Reading substitutions in a minibinder against CsgC

The target is the curli assembly protein CsgC from Alcaligenaceae, possibly a single domain of it, and the binder is a 73-residue miniprotein.

Target: MNVDADIQVWLETVAGTQPSVIVPYVQSAGGGPLHYEIQAVREGPQGRAVIRQGSNVTLAAGKPTALSNMAISRNSGETCDIVIFITGKEGSLPESGRSYQFPCPD

Starting binder: MKKKLKLKIKSIGKDGKKIELEQEPNGKKPIIEVYISDFPKDIEITTNAKSVVLKPKKINGFDFLYIKAKFDD

This is the structural model for those sequences.
Amino acid sequence: MNVDADIQVWLETVAGTQPSVIVPYVQSAGGGPLHYEIQAVREGPQGRAVIRQGSNVTLAAGKPTALSNMAISRNSGETCDIVIFITGKEGSLPESGRSYQFPCPD
Amino acid sequence: MKKKLKLKIKSIGKDGKKIELEQEPNGKKPIIEVYISDFPKDIEITTNAKSVVLKPKKINGFDFLYIKAKFDD
């Protein structure tokens, strides 16, 4: 199976508001179904917060697909990271998937 | 010894998207603010917060459900 081998993942930020809106995108040359989970982790003096969002999606070959939008409030001094996990068809073992890590956009 | 503070949210969007959030706030009388993308069809909240407020919110044209939880202690 090679559907996962050509997957590209990135974040775009729609600025001009507080908080900013973050739009994750995924693209695959071959397209096809996949499962994703987006995890955002904030950690700082006020504690740790984890948000997980996931779904199944079917990609059109060669076209970007927007995943779940996010809006994240941050306090000064907090770290903020986003990890996107992509697996093939649901039911695959976790080690068969890929992860993509990003700092949260400002 | 005080109880562990928590907020768990499970929601199902119009397209069947599942969102799970789990937070363990720290400090005195913490306040948690969360934005859930889209308006869910169903939402389940499990928490020991003193109060929880839910409001629709539009940010830069995108729809969110805003949830604010205040904790006692």

The site has two parts. Target residues Q46 to S55 offer a strand edge that pairs with the binder's second strand. Nearby, target V14, T17, P19, V21, V23 and N69 to A71 form a largely nonpolar patch, covered by binder Y35, S37, I59, N60, F62 and F64. All structures and binding outcomes here are computer predictions, not measurements. Each variant is built on and compared with the current lead, initially the starting binder.

1. Which binds more tightly, the E22Q variant or the current lead? Prediction: neither; they look equivalent. Glutamate and glutamine make the same backbone hydrogen bond with target V50, which suggests that the charge matters little in this design. The substitution is not kept.

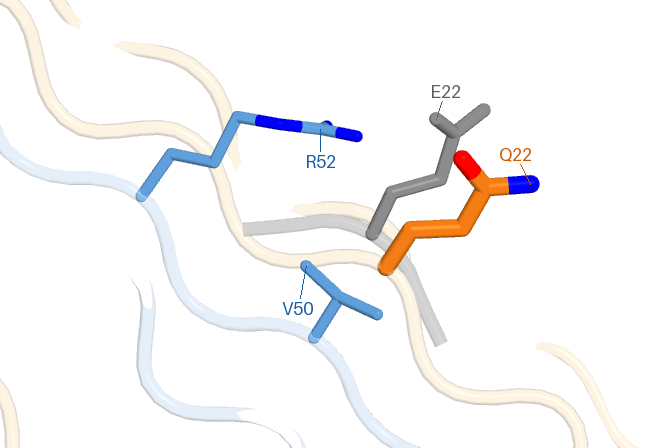
E22Q near target V50 and R52, with the old side chain gray, the new one orange and target residues blue. These views use one predicted model apiece and draw its polar contacts as dashes; only those that persist from model to model count as bonds in the text.

2. Is binding lower or higher after K18H/E20R? Prediction: much lower. In the lead, these positions pair through their backbones with target G54 and R52; the variant has no reliable placement. Arginine near R52 may be repelled, but either substitution could be responsible.

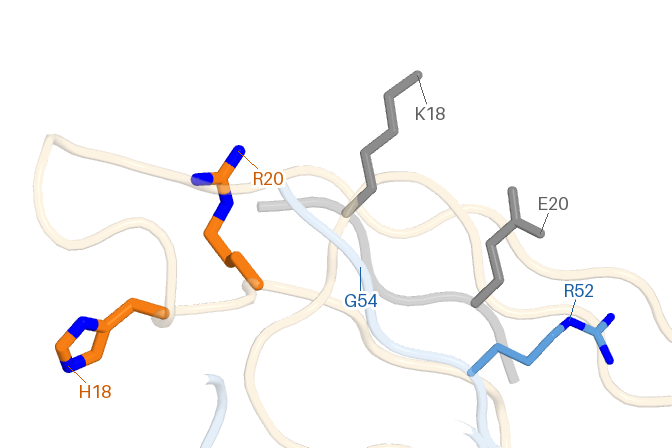
K18H/E20R near target R52 and G54, with the variant laid onto the earlier pose.

3. Is K18E/F64Y bad news for binding? Prediction: yes, binding weakens. Binder K18 pairs with target G54, and F64 rests on target V21, N69, M70 and A71. The variant's pose is uncertain, so burial of tyrosine's hydroxyl is only a possible cause, as is the charge reversal.

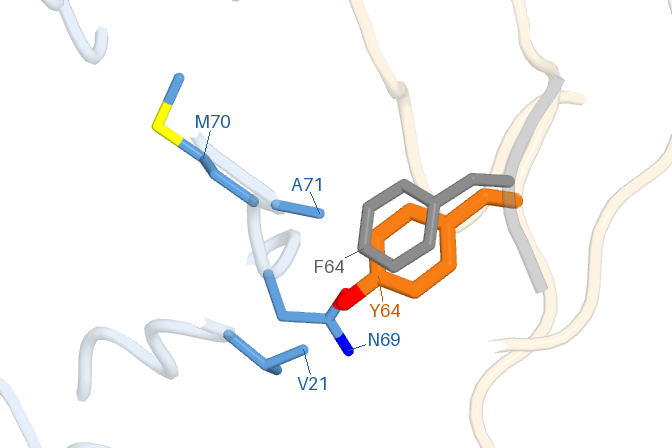
F64Y with target V21, N69, M70 and A71.

4. If the binder carries M1N, does binding get stronger? Prediction: yes, it does. Neither residue at this chain end touches the target consistently. Binder D38 gains a hydrogen bond to target Y36, but the contacts do not show how the substitution brings this about. M1N joins the lead.

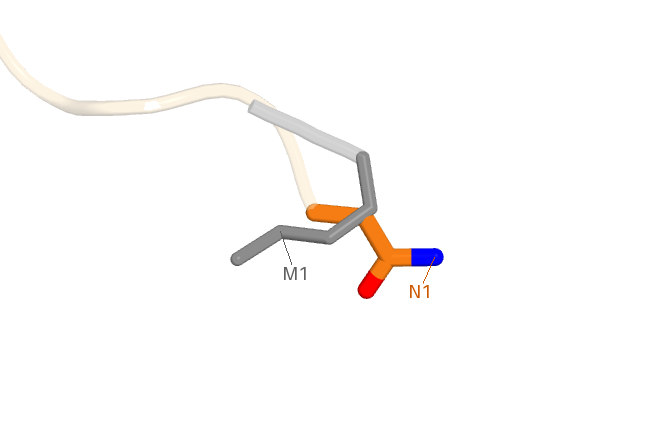
M1N, with no target residue close enough to be drawn.

5. Is K17L/N26I harmful or helpful? Prediction: very harmful, apparently. Near one end of the pairing strand, K17 only grazes target G54 and S55, while leucine lies against Q53. At the other, isoleucine settles on target Q46, which asparagine merely brushed. The bond from binder D38 to target Y36 disappears. Added nonpolar contact is apparently no guarantee of improvement, and the lead stands.

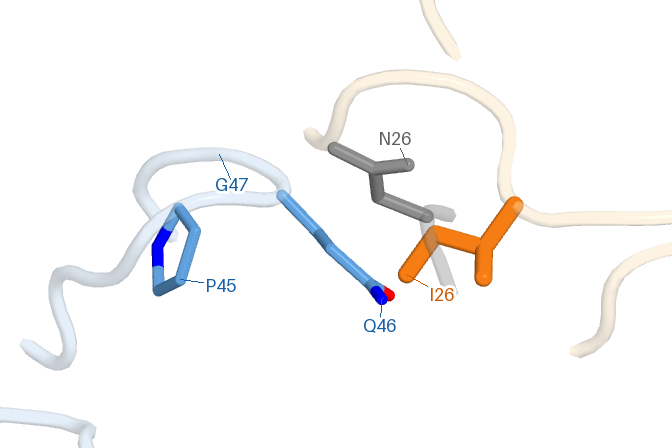
N26I with target P45, Q46 and G47.

6. What consequence does L21I/Q23K have? Prediction: binding becomes much weaker. In the lead, L21 lies on target I51, while Q23 touches target A49 and hydrogen-bonds to R42. The variant cannot be placed with confidence, leaving each substitution's share unclear.

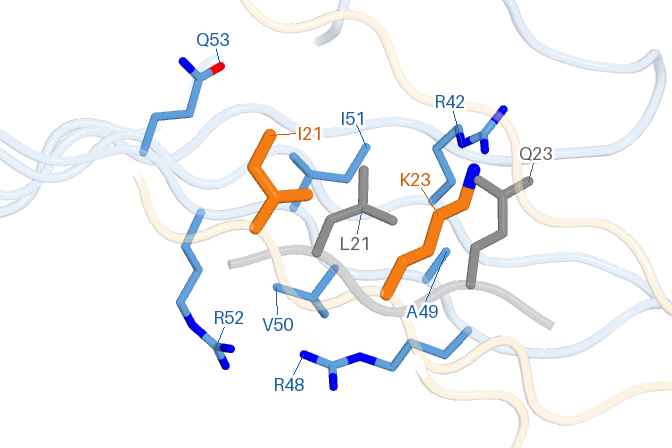
L21I/Q23K with target R42 and R48 through Q53.

7. Which binds more tightly, the variant with L21I alone or the current lead? Prediction: the lead does. Isoleucine still meets target I51, so its branching close to the backbone may simply fit less well. The milder loss suggests that Q23K added to the damage in the previous pair.

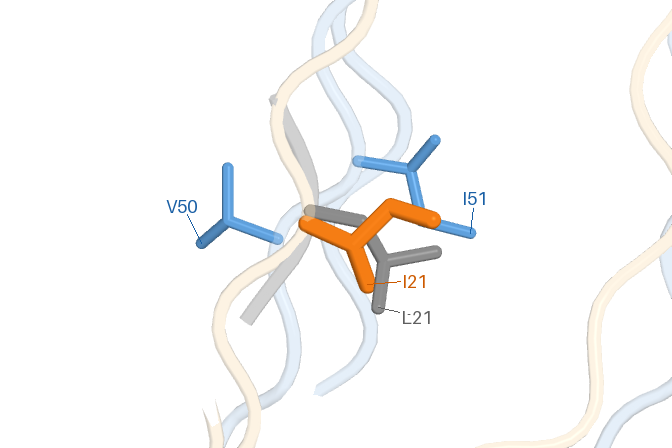
L21I with target V50 and I51.

8. Is binding lower or higher after D38Y/F64M? Prediction: far lower. Binder D38 hydrogen-bonds to target Y36 and S68, and through the backbone to Q53, while F64 covers the patch around target V21. Swapping a small acid for a bulky ring, or a flat ring for a flexible chain, could disturb either region. No dependable pose emerges to tell which.

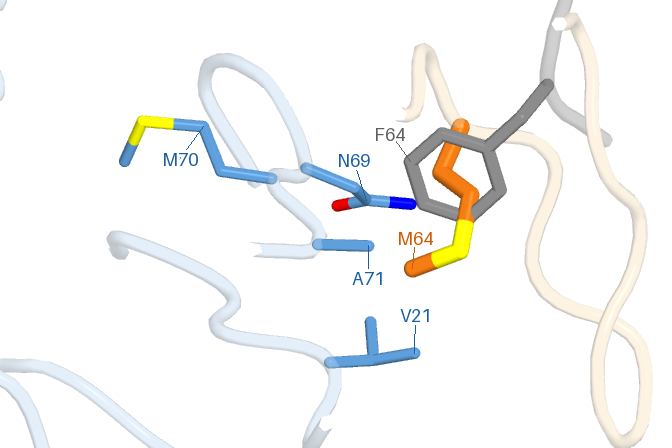
F64M with target V21, N69, M70 and A71.

9. Is N26I/N60K bad news for binding? Prediction: no, it is good news. Where asparagine scarcely touched, I26 lies along target P45, Q46 and G47 and pairs with the Q46 backbone, perhaps because isoleucine favors strand geometry. K60 retains contact with target T17 and the A15 backbone but leaves V14. Binder E22 gains a salt bridge to target R52 and binder D15 a backbone bond to S55, while the contacts with target I51, A49 and Y36 fade. Both substitutions are kept, with the credit undivided. Their success casts suspicion on K17L in variant 5.

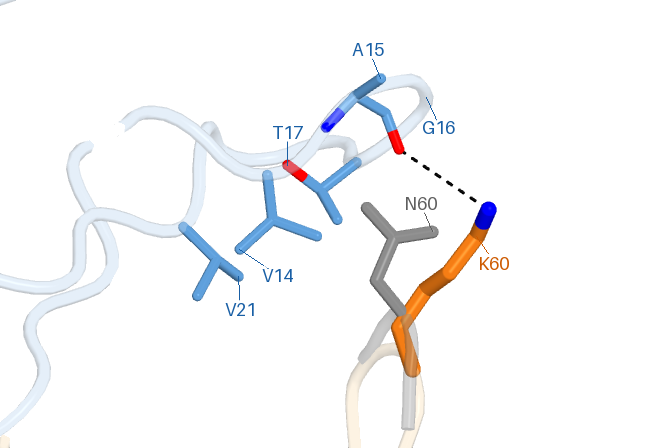
N60K with target V14, A15, G16, T17 and V21.

10. If the binder carries S37N/K60R, does binding get stronger? Prediction: no, it weakens sharply. Serine's hydrogen bonds to target Q53 and S68 give way to simple contact between asparagine and N69. Arginine keeps lysine's contacts and adds target V14, so S37N seems the likelier cause, though it is not tested alone. Binder D15 also releases target S55 and N56.

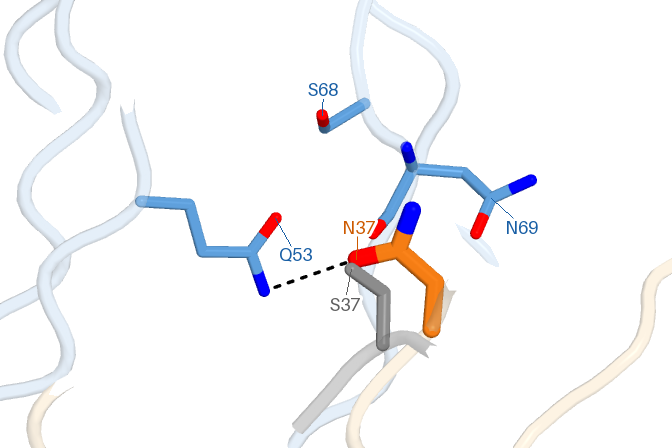
S37N with target Q53, S68 and N69.

11. Is E24A harmful or helpful? Prediction: strongly harmful, apparently. The backbone pairing with target R48 survives. Binder D15 loses its bonds, while binder L21, Q23 and S37 gain packing. Glutamate may offer a useful negative charge near R48, although no salt bridge between them is evident.

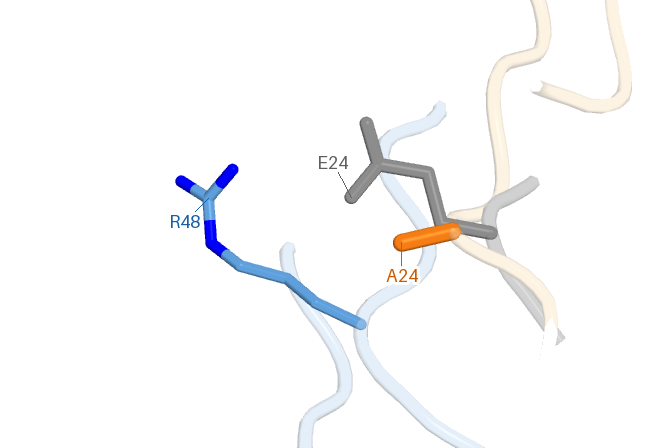
E24A with target R48.

12. What consequence does E20S/E33Y have? Prediction: binding becomes much weaker. Serine preserves the backbone pairing with target R52. On the third strand, tyrosine lies against target R42 and A49, replacing a backbone hydrogen bond to R42, and binder D15 again lets go. Both substitutions remove an acid near an arginine, so poorer charge matching is a plausible reading.

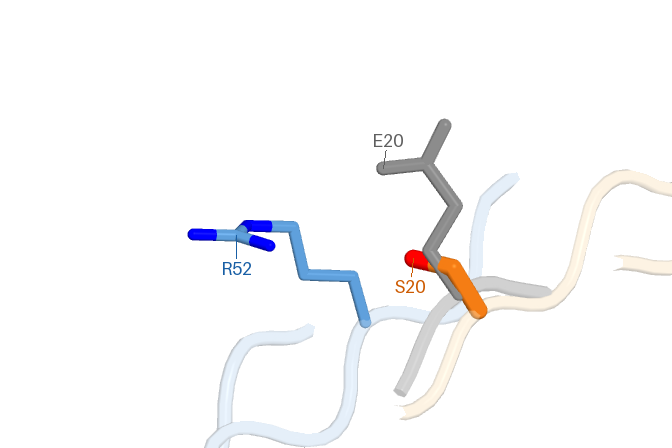
E20S with target R52.

13. Which binds more tightly, the I19T variant or the current lead? Prediction: the lead does. Threonine still touches target Q53, and the surrounding contacts shift as they do with E24A. Being smaller and more polar than isoleucine, it probably covers that part of the target less effectively.

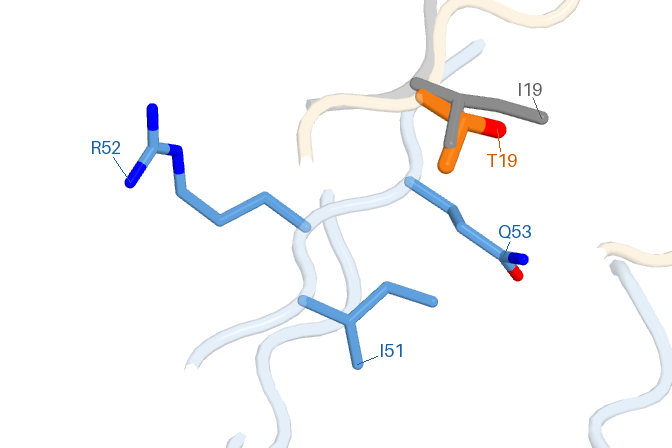
I19T with target I51, R52 and Q53.

14. Is binding lower or higher after D15E/Y35R? Prediction: much lower. E15 has no consistent contact, whereas D15 made backbone bonds to target S55 and N56. R35 still reaches target P19 and A71, but puts a charge where a ring suited their nonpolar surfaces. Binder hydrogen bonds to target Q46, R42 and Q53 also vanish. Either substitution may contribute.

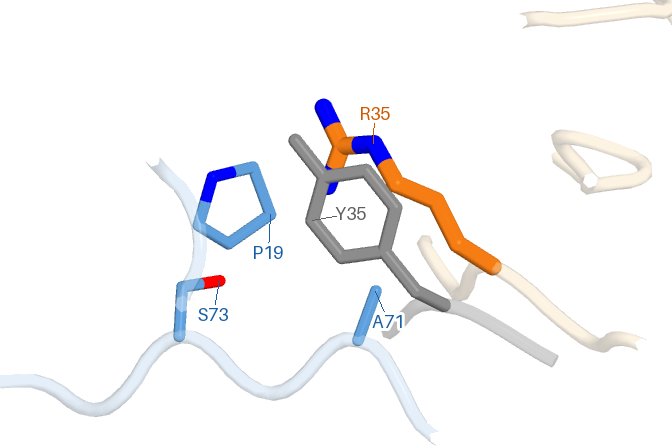
Y35R with target P19, A71 and S73.

15. Is K2L/P25R bad news for binding? Prediction: no, it is good news. Position 2 has no lasting target contact either way. Proline hardly reached target Q46 and G47; arginine rests on Q46, despite the like charge of target R42 nearby. Removing proline may let the strand pair more regularly, though neither substitution is isolated. Binder K17 gains a hydrogen bond to target S68, and L21 returns to target I51. The D15 bonds go here too, so their loss alone is a poor explanation for earlier setbacks. Both substitutions enter the lead.

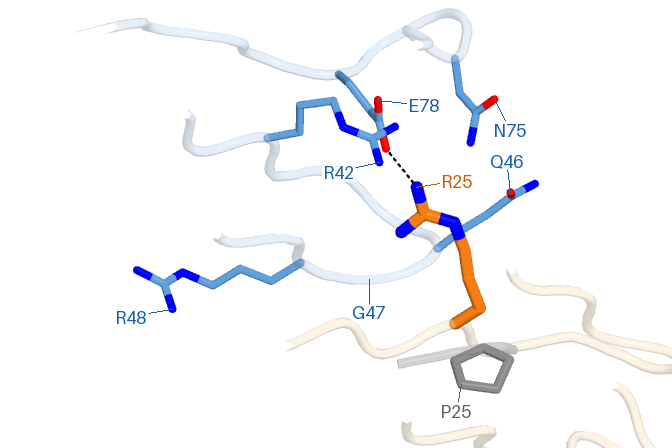
P25R with target R42, Q46, G47, R48, N75 and E78, the old binder laid onto the new pose.

16. If the binder carries K17L/Q23K, does binding get stronger? Prediction: no, it weakens greatly. L17 lies on target Q53, giving up lysine's contacts with S55 and S68. K23 moves from target A49 to Q46 and forms a salt bridge with E78. Binder K18 loses its pairing with target G54, suggesting a displaced strand for which the new bridge does not compensate.

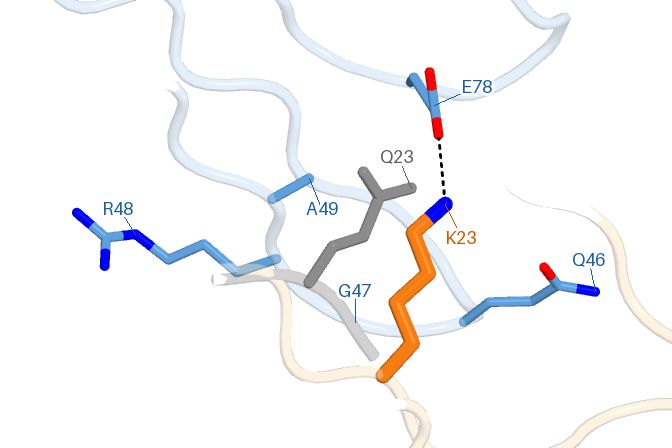
Q23K with target Q46 through A49 and E78, the old binder laid onto the new pose.

17. Is K18I/Q23K harmful or helpful? Prediction: neither, apparently. I18 maintains the backbone pairing with target G54, and K23 stays on target A49, close to the positive R42. Binder R25 leaves target Q46 and R42. Since Q23K is tolerated in this company, K17L again looks suspect in the preceding variant. The lead is unchanged.

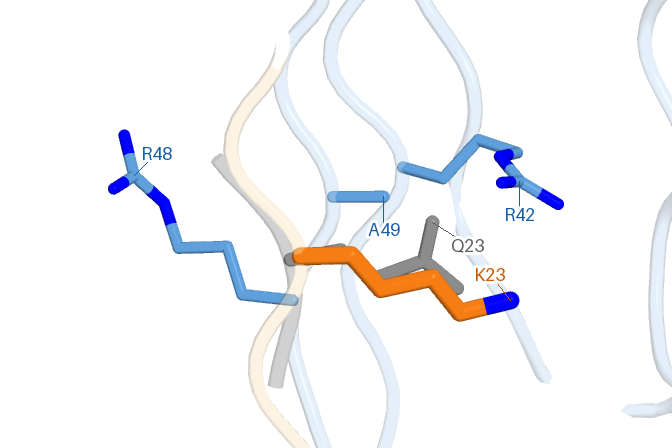
Q23K with target R42, R48 and A49.

18. What consequence does I19Q/Q23Y have? Prediction: binding becomes far weaker. Q19 trades packing on target Q53 for a hydrogen bond, and Y23 spreads from target A49 onto I51. Binder E22 bridges to target R52, but K17 loses target S68. The result echoes I19T in suggesting a nonpolar preference at position 19, although tyrosine may share the blame.

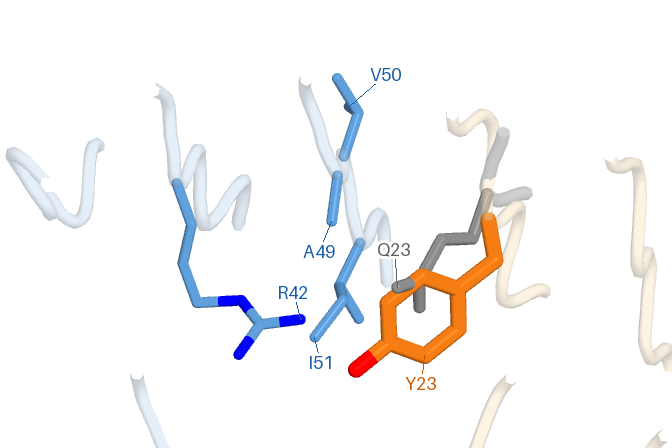
Q23Y with target R42, A49, V50 and I51, the old binder laid onto the new pose.

The best design is variant 15, carrying M1N/K2L/P25R/N26I/N60K. It has a confidently modelled interface and is predicted to bind far better than the starting binder.

Final binder: NLKKLKLKIKSIGKDGKKIELEQERIGKKPIIEVYISDFPKDIEITTNAKSVVLKPKKIKGFDFLYIKAKFDD

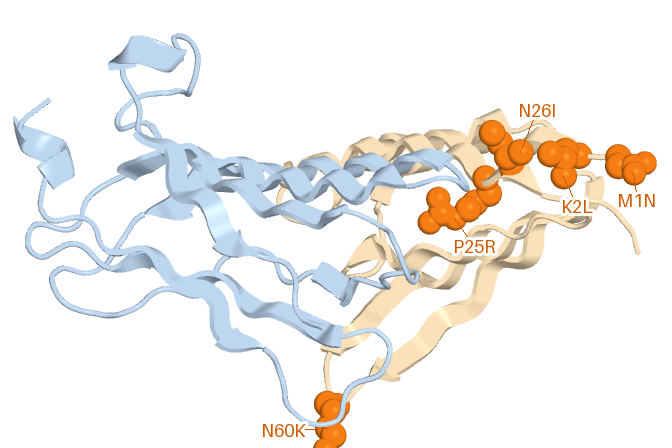
The final complex, with the target pale blue, the binder pale orange and side chains that differ from the start as orange spheres.

Against this target, the predictions favor a long pairing strand, with binder positions 18, 20, 22, 24 and 26 bonded to the backbones of target G54, R52, V50, R48 and Q46. They favor isoleucine at 19 against target Q53, leucine at 21 against I51, and glutamate at 24 near R48. Less certain, because they come from paired substitutions, are the preferences for acids at binder 20 and 33, lysine at 17 and serine at 37 near target S68, and arginine and isoleucine at 25 and 26. Binder positions 18, 22 and 23 show some latitude.

On the nonpolar patch, the favored design keeps binder Y35, I59, F62 and F64, with K60 at the rim; I59 and F62 are never varied, so their importance is inferred from contacts alone. The predictions argue against polar residues at binder 19, isoleucine at 21 and removing acids near the target's arginines at 20, 24 or 33. More tentatively, they disfavor leucine at 17 and replacing the rings at 35 and 64.